# A nanobody against a Streptomycetaceae peptidoglycan-binding protein

The target is a peptidoglycan-binding domain-containing protein from Streptomycetaceae, possibly just one domain of it.

Target sequence: MRTLFTGITRKAGIAVAAAGIATGIMAGTATASTSAGWIGPGQTNNSHGVWCVQAAINASPVPTPILDEDGRYGSKTEAGIKAFQKYYHLTTNGKADGIVGPKTGNKVWDLDDNSTYCYTYVPTTY

Starting nanobody, numbered sequentially along the chain: QVQLQESGGGLVQAGGSLRLSCTYSGQTFRFSFRGWFRQAPGKERETVATISGAGNRIQYADAVKGRFTISRDNAKDTVYLEMNSLKPEDTAVYYCASLRMSRGELVPINWGQGTQVTVSS

Computed backbone of the complex, before any changes:
Amino acid sequence: MRTLFTGITRKAGIAVAAAGIATGIMAGTATASTSAGWIGPGQTNNSHGVWCVQAAINASPVPTPILDEDGRYGSKTEAGIKAFQKYYHLTTNGKADGIVGPKTGNKVWDLDDNSTYCYTYVPTTY
Amino acid sequence: QVQLQESGGGLVQAGGSLRLSCTYSGQTFRFSFRGWFRQAPGKERETVATISGAGNRIQYADAVKGRFTISRDNAKDTVYLEMNSLKPEDTAVYYCASLRMSRGELVPINWGQGTQVTVSS
């Protein structure tokens, strides 16, 4: 029973997403996404979380240039996050701030298909 | 643990049509780019078509434009290649792949096993 939980092929992520937040977060994943570092200007910008954000934006219908999925935060990734936030109405006081906190992170994780890998590195409310 | 499985290959006469399917199984990369590639005997594998997760970004090789259509059904985790007006030069093993954007290029990261398409004259 090897590494079925390391970002590849886990039904647990699907079950958590389908059932909402009740069992996945309450089951006490050791690195719950409520404590994951934020992504954006002045944030920790963990490379795994940035990669998850880039992949999610590229998977989305948002009309923005395709991002390199390299886990490196830069001006192209920031612009992609802002476009993503505007598209999905994930703004604060009507403004896209380019910061992936829990609200933006919920949509990022959805587009990563509730990946258990990305759950570790993308902040969410779940 | 990611797997891509092609189906729908076979023998068809020139001018005919064929639809390839590729089913993805895995918990990651489900909405990543998908592509169809082909390799004729004695030739290198070449890109046929690519499609983004949302289906709104599609590219075709010049040799297949207007004859082939790539599409995807995310509810079924399946990507399709509709091949019309087939020619003998379309004969190849067709491979499905998932891709990521790296350094300005879509790069294959997982491959299917391939399905043979043979177009007879």

Nothing here was measured, and every structure and effect on binding comes from a structure prediction model.

## CDR1 at the target's I66

The first variant carried F33V, in the binder's CDR1. Each variant was compared with its parent, the best design up to that point, which here was the starting nanobody. In that parent, the ring of F33 rested against the target's I66.

The predicted effect on affinity was strongly detrimental, and the change was dropped. The model could not place this variant on the target with confidence, so there were no new contacts to interpret. Valine is hydrophobic like phenylalanine but much shorter, and it may simply have been unable to reach I66.

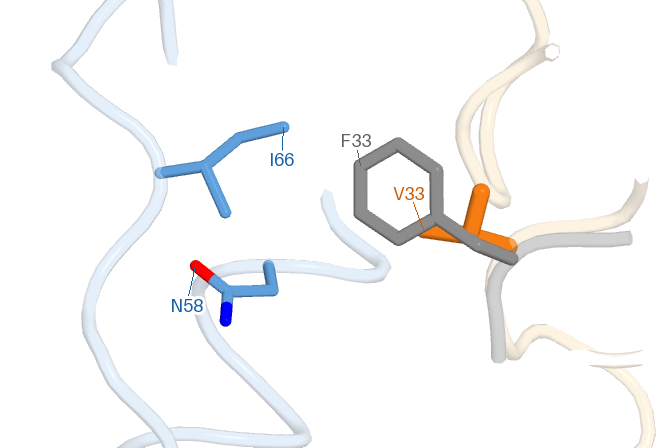
F33V beside the target's N58 and I66, with the old side chain in gray, the new one in orange and target residues in blue. Here and below, any dashes link polar atoms that lie close in one sampled model; some don't hold up in repeat predictions, and the text doesn't count them.

The next variant, F33A, replaced the same ring against the target's I66 with a single methyl group. Binding-wise, it was predicted to be severely impaired, and it was not kept. Again no reliable arrangement of the complex emerged. Taken together, valine and alanine suggested that being nonpolar was not enough at this position, and that the size or flat shape of the ring mattered too.

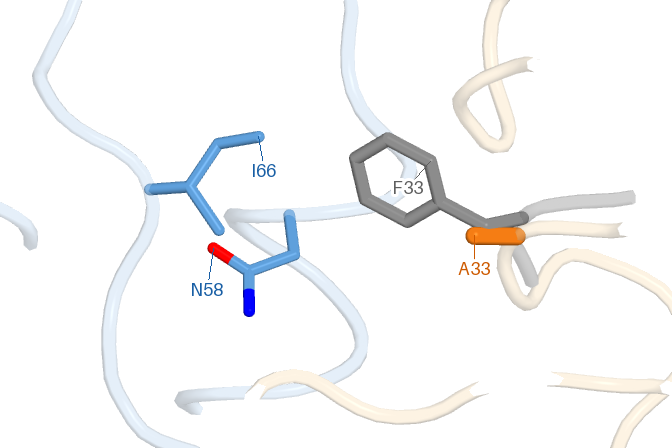
F33A, shown with the target's N58 and I66.

## CDR2 along the target's backbone

N56S changed a CDR2 asparagine that lay against the target's P61 and hydrogen-bonded to its backbone. What it produced was much weaker predicted binding, so the parent stayed.

The binder settled differently, and S56 only grazed the target's S60 and P61. Proline has no backbone NH, so a hydrogen bond to its backbone needs a donor aimed at the carbonyl oxygen. Serine can donate, but it is shorter than asparagine and probably could not span the gap.

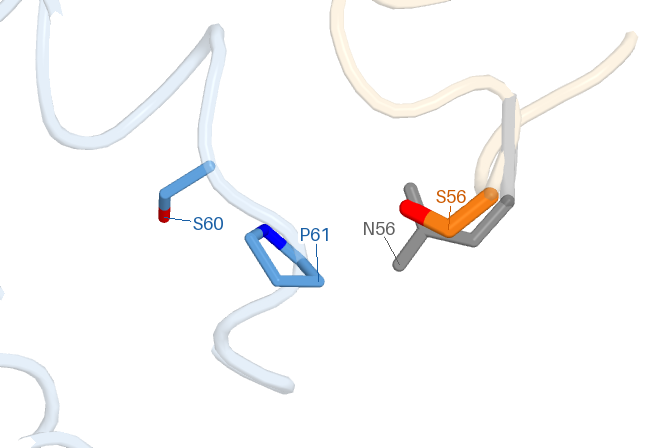
N56S next to the target's S60 and P61.

One position along, R57L replaced a binder arginine that hydrogen-bonded to the backbone of the target's V62 and T64 and leaned on I66. The bottom line was far poorer predicted binding, and leucine was discarded.

The model found no convincing placement for this variant. Leucine offers a nonpolar surface that might suit I66, but its side chain cannot form hydrogen bonds. The likely lesson was that this target loop needs a long side chain ending in a donor.

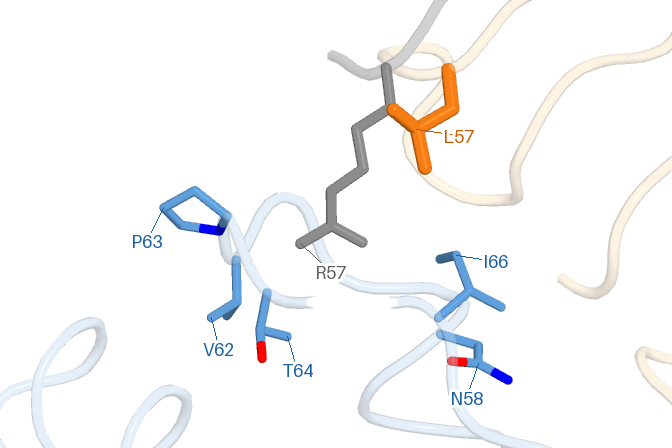
R57L with the target's N58, V62, P63, T64 and I66.

R57K exchanged that same arginine, with its bonds to the target's V62 and T64 and its contact with I66, for the other long, positively charged residue. Following this change, the modelled complex showed essentially unchanged binding, and the parent was retained.

K57 kept the bond to the V62 backbone and the contact with I66, but not the bond to T64. The binder moved somewhat, and its F33 gained contact with the target's N58. Lysine apparently preserved enough of the reach and donor chemistry that leucine had lacked.

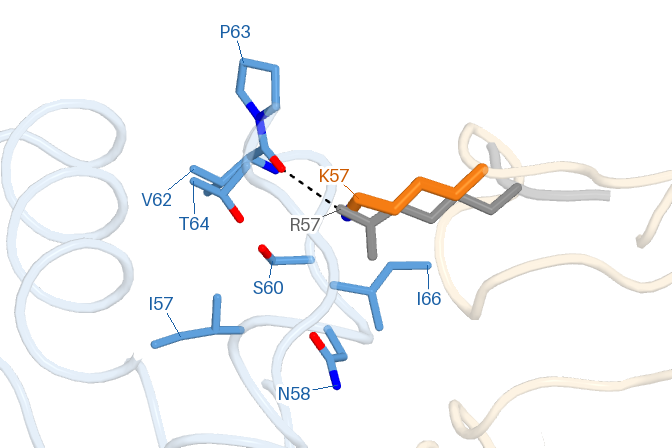
R57K among the target's I57, N58, S60, V62, P63, T64 and I66.

S52N altered a CDR2 serine that only brushed the target's N58. Its expected effect on affinity was beneficial, and this variant became the parent.

N52 hydrogen-bonded to the backbone of the target's N58. The binder also repositioned, bringing its F33 against N58 and its M101 against the target's E69. The longer amide side chain probably reached a backbone group that serine could not use well, although the contacts gained elsewhere may have contributed.

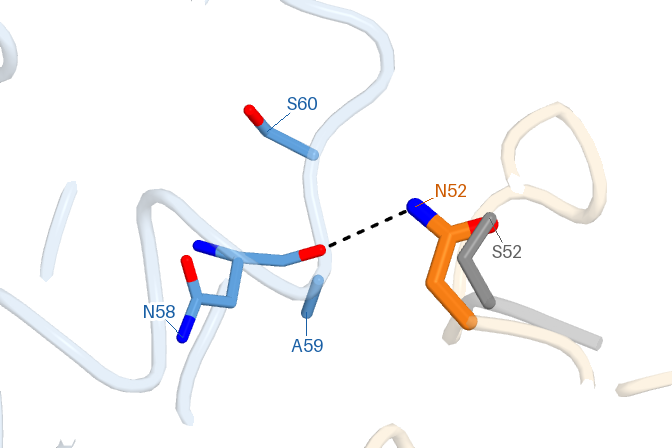
S52N beside the target's N58, A59 and S60.

In the new parent, the binder's N56 still hydrogen-bonded to the backbone of the target's P61, and N56Y put an aromatic ring in its place. In binding terms, the variant was computed to be heavily impaired, and it went no further.

Y56 lay against P61 in a rearranged complex, but the hydrogen bond was gone. Aromatic rings often stack well on proline, yet that evidently did not compensate here. Both the shorter serine and the bulkier tyrosine had lost the bond, which suggested that asparagine placed its donor at just the distance required.

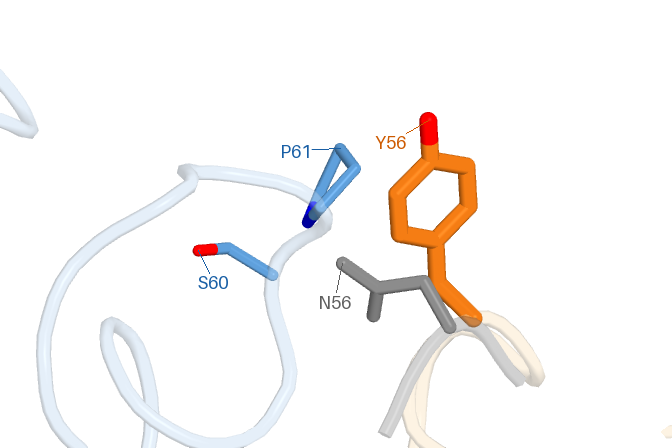
N56Y with the target's S60 and P61.

## Where CDR3 and CDR1 meet the target

R100A trimmed a CDR3 arginine that rested on the target's W51. Where the target was concerned, it produced practically unaltered predicted binding, and it was not adopted.

A100 made only glancing contact with the target's E69, while the binder moved and its F29 picked up the target's Y117. Arginine against tryptophan can be a valuable pairing, but this one appeared dispensable, or else the new F29 contact offset its loss.

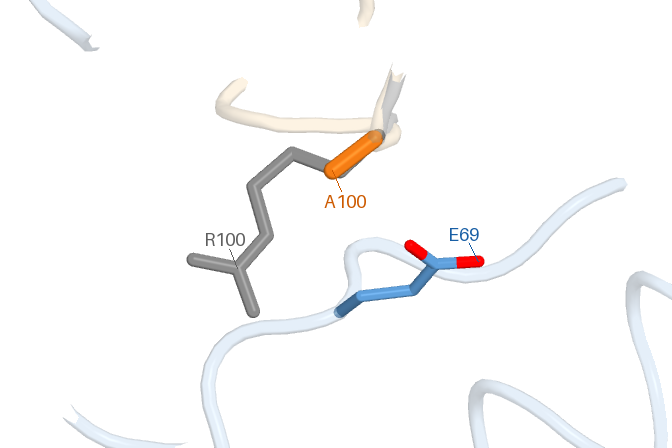
R100A near the target's E69, with the old binder superimposed on the new pose.

F33Y added a hydroxyl to the binder ring that now touched both N58 and I66 of the target. The upshot was much poorer binding in the prediction, and phenylalanine stayed.

Y33 kept I66 but lost N58. The binder's N52 also lost its bond to the N58 backbone, and its M101 came away from the target's E69. New contacts from the binder's F29 to the target's C118, and from N56 to the target's P61, did not make up for this. The site probably had no room or partner for the hydroxyl, so even a conservative change disturbed its neighbours.

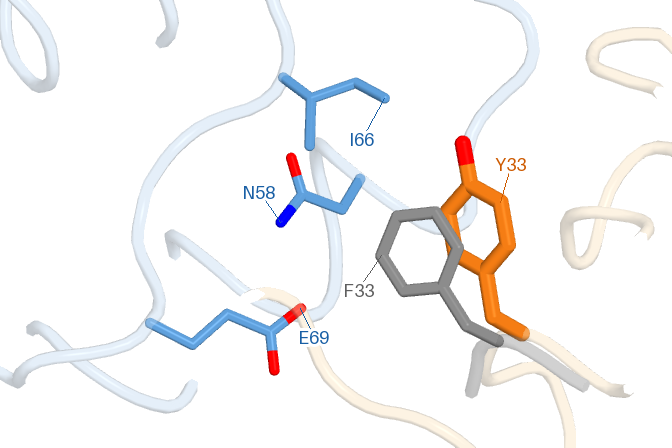
F33Y with the target's N58, I66 and E69.

F33S swapped the same ring, lying against the target's N58 and I66, for a small polar side chain. After this change the complex showed greatly impaired predicted binding, and the parent stood.

S33 made no consistent contact with the target. The binder reoriented, with its F29 reaching the target's C118 and its R100 reaching E69. All the substitutions at position 33 fitted one reading, in which smaller residues left the site unfilled and tyrosine brought a polar tip that it could not accommodate.

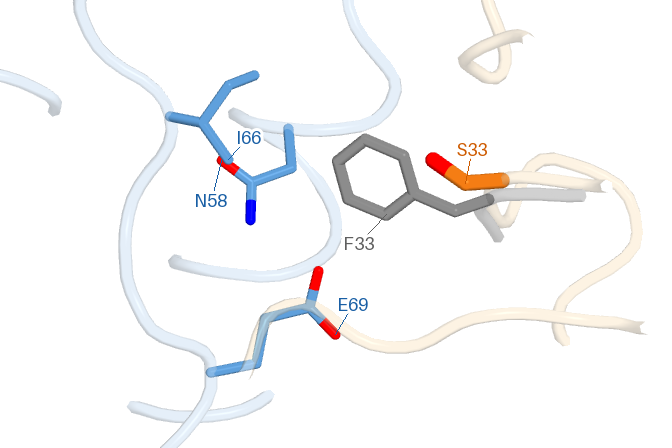
F33S with the target's N58, I66 and E69.

M101S changed a CDR3 methionine that lay across the target's I66, L67 and E69, with a backbone-to-backbone hydrogen bond to E69. The modelled effect on affinity was beneficial, and the variant, now carrying S52N/M101S, became the parent.

S101 gave up the contact with I66 but hydrogen-bonded to the L67 backbone and the D68 side chain. It stayed against E69, kept the backbone-to-backbone bond, and used its own backbone to bond to the E69 side chain as well. In CDR2, N52 gained a bond to the backbone of the target's S60, and N56 lay against the target's P61 again. A small hydroxyl probably suited this acidic loop better than a long nonpolar chain, letting CDR3 draw close and satisfy its polar groups.

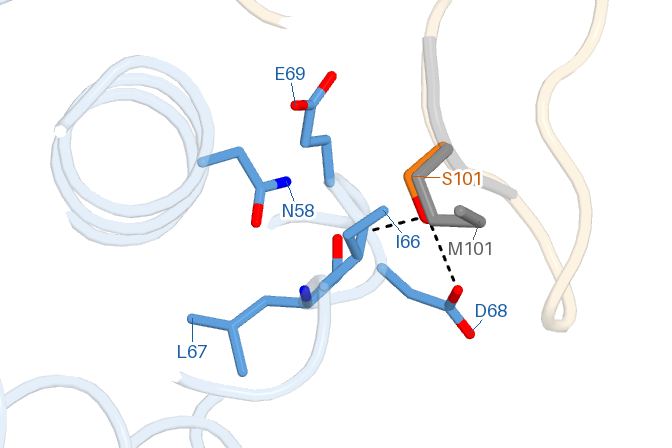
M101S with the target's N58, I66, L67, D68 and E69.

## CDR2 at the target's V62 and T64

R57K came up again, this time on the S52N/M101S parent. Here the binder's R57 hydrogen-bonded to the backbone of the target's V62 and T64 and lay against T64 and I66. Binding-wise, the variant was predicted to be improved, and it was carried forward as the parent.

K57 bonded to the backbone of the target's I57 and V62 and to the side chain of T64, and no longer leaned on I66. Its compact ammonium group may have fitted among these oxygens better than arginine's broad, flat guanidinium. The same change had been neutral earlier, so its value seemed to depend on the setting created by S52N, M101S or both.

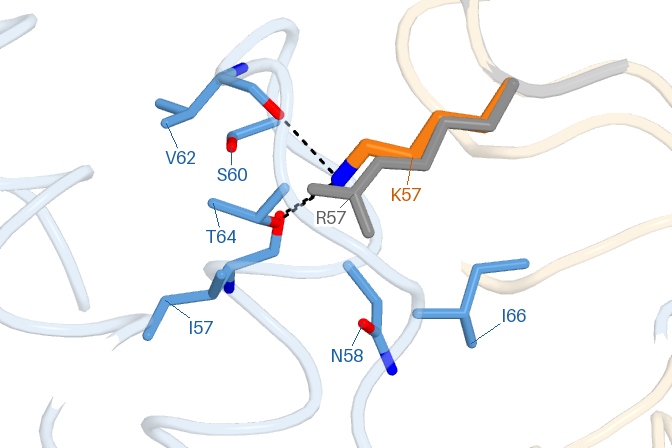
R57K with the target's I57, N58, S60, V62, T64 and I66, with the old binder superimposed on the new pose.

## The flanks of CDR1 and CDR3

T28G removed the side chain of a CDR1 threonine that had no lasting contact with the target. What it produced was about the same predicted binding, and it was left out.

The binder shifted a little, and G28 just skimmed the target's D113. There had been no interaction to lose, and any flexibility that glycine added brought no evident benefit.

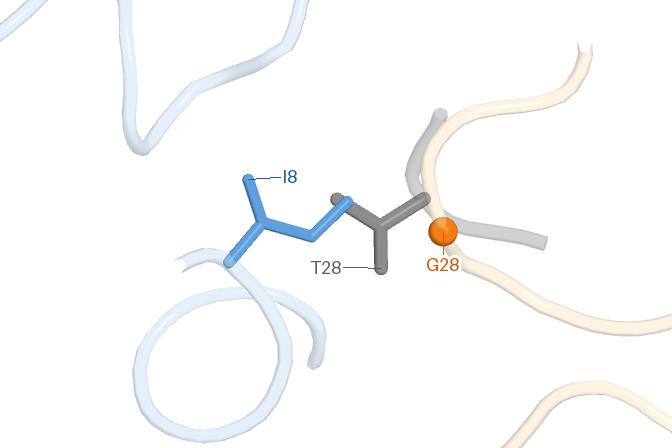
T28G and the target's I8, with the old binder superimposed on the new pose.

R100S replaced the binder's R100, which in this parent hydrogen-bonded to the backbone of the target's E69. The bottom line was that modelled binding was largely unaffected, so arginine remained.

S100 bonded to the E69 side chain instead. As the binder moved, its S101 lost both its close fit against E69 and its bond to that side chain. The gain and losses may have cancelled. As with alanine, position 100 seemed not to require arginine's length or charge.

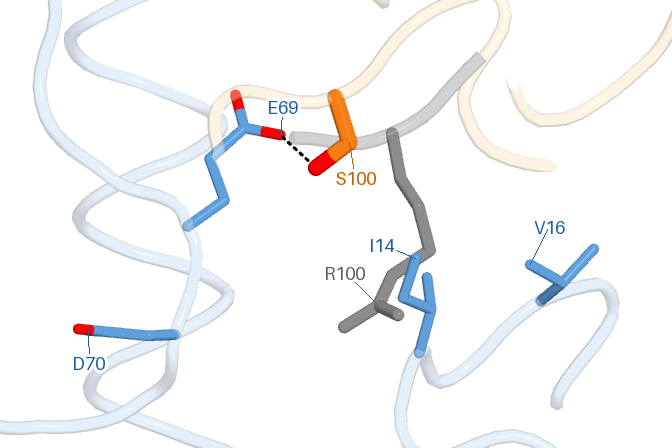
R100S with the target's I14, V16, E69 and D70.

R103S changed a CDR3 arginine that hydrogen-bonded to the target's D68 through its own backbone. Following the change, the complex was expected to bind about as well as before, and the parent was kept.

S103 made the same bond to D68. An arginine near an aspartate might suggest a salt bridge, but this contact belonged to the binder's main chain, which probably explains why the side chain mattered so little.

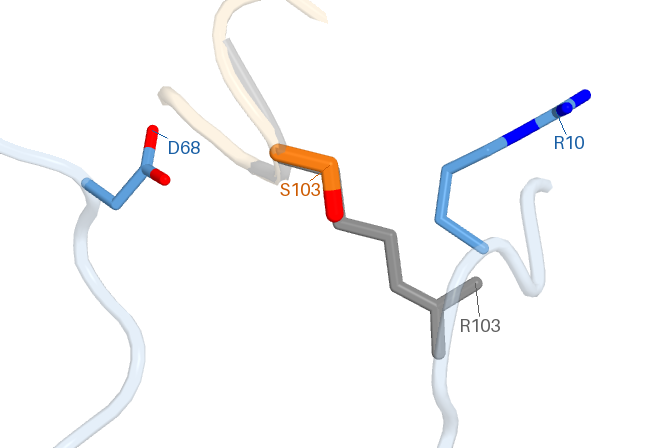
R103S with the target's R10 and D68.

## The interface as a whole

The best design overall carried S52N/R57K/M101S. It was predicted to bind far better than the starting nanobody, and the model was confident in its interface.

Final sequence: QVQLQESGGGLVQAGGSLRLSCTYSGQTFRFSFRGWFRQAPGKERETVATINGAGNKIQYADAVKGRFTISRDNAKDTVYLEMNSLKPEDTAVYYCASLRSSRGELVPINWGQGTQVTVSS

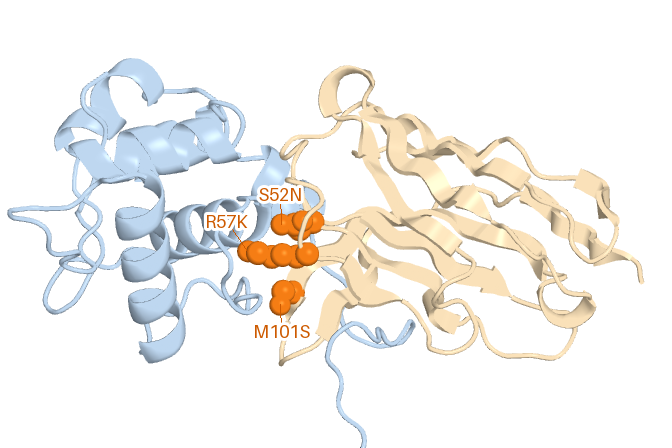
The whole final complex, with the target in pale blue, the binder in pale orange and the side chains that differ from the start as orange spheres.

The predictions favor a binder that combines one closely fitted aromatic ring with well-placed hydrogen bonds along the target's stretch from I57 to E69. The ring is the binder's F33, against the target's N58 and I66. Valine, alanine, serine and even tyrosine were all strongly disfavored there.

In CDR2, the predictions favor side chains that can reach the target's backbone: asparagine at 52 for N58 and S60, asparagine at 56 for P61, and a long, positively charged donor at 57 for V62 and its neighbours. Lysine was preferred at 57 once N52 and S101 were in place. Shortening or enlarging N56, or putting a purely nonpolar residue such as leucine at 57, is best avoided.

In CDR3, they favor a small hydroxyl at 101 over methionine, facing the target's L67, D68 and E69, while the backbone of binder residues 103 and 104 bonds to D68. Binder positions 28, 100 and 103 tolerated smaller residues without any predicted gain.

The remaining contacts were never tested by substitution. The binder's F29 lay against the target's W51, Y117 and C118, its R30 formed a salt bridge with the target's D113, and its F31 touched that same aspartate. The binder's A54 paired backbones with the target's A59 and sat against S60 and P61. The modelled interface uses these residues, but whether other side chains would serve better remains open.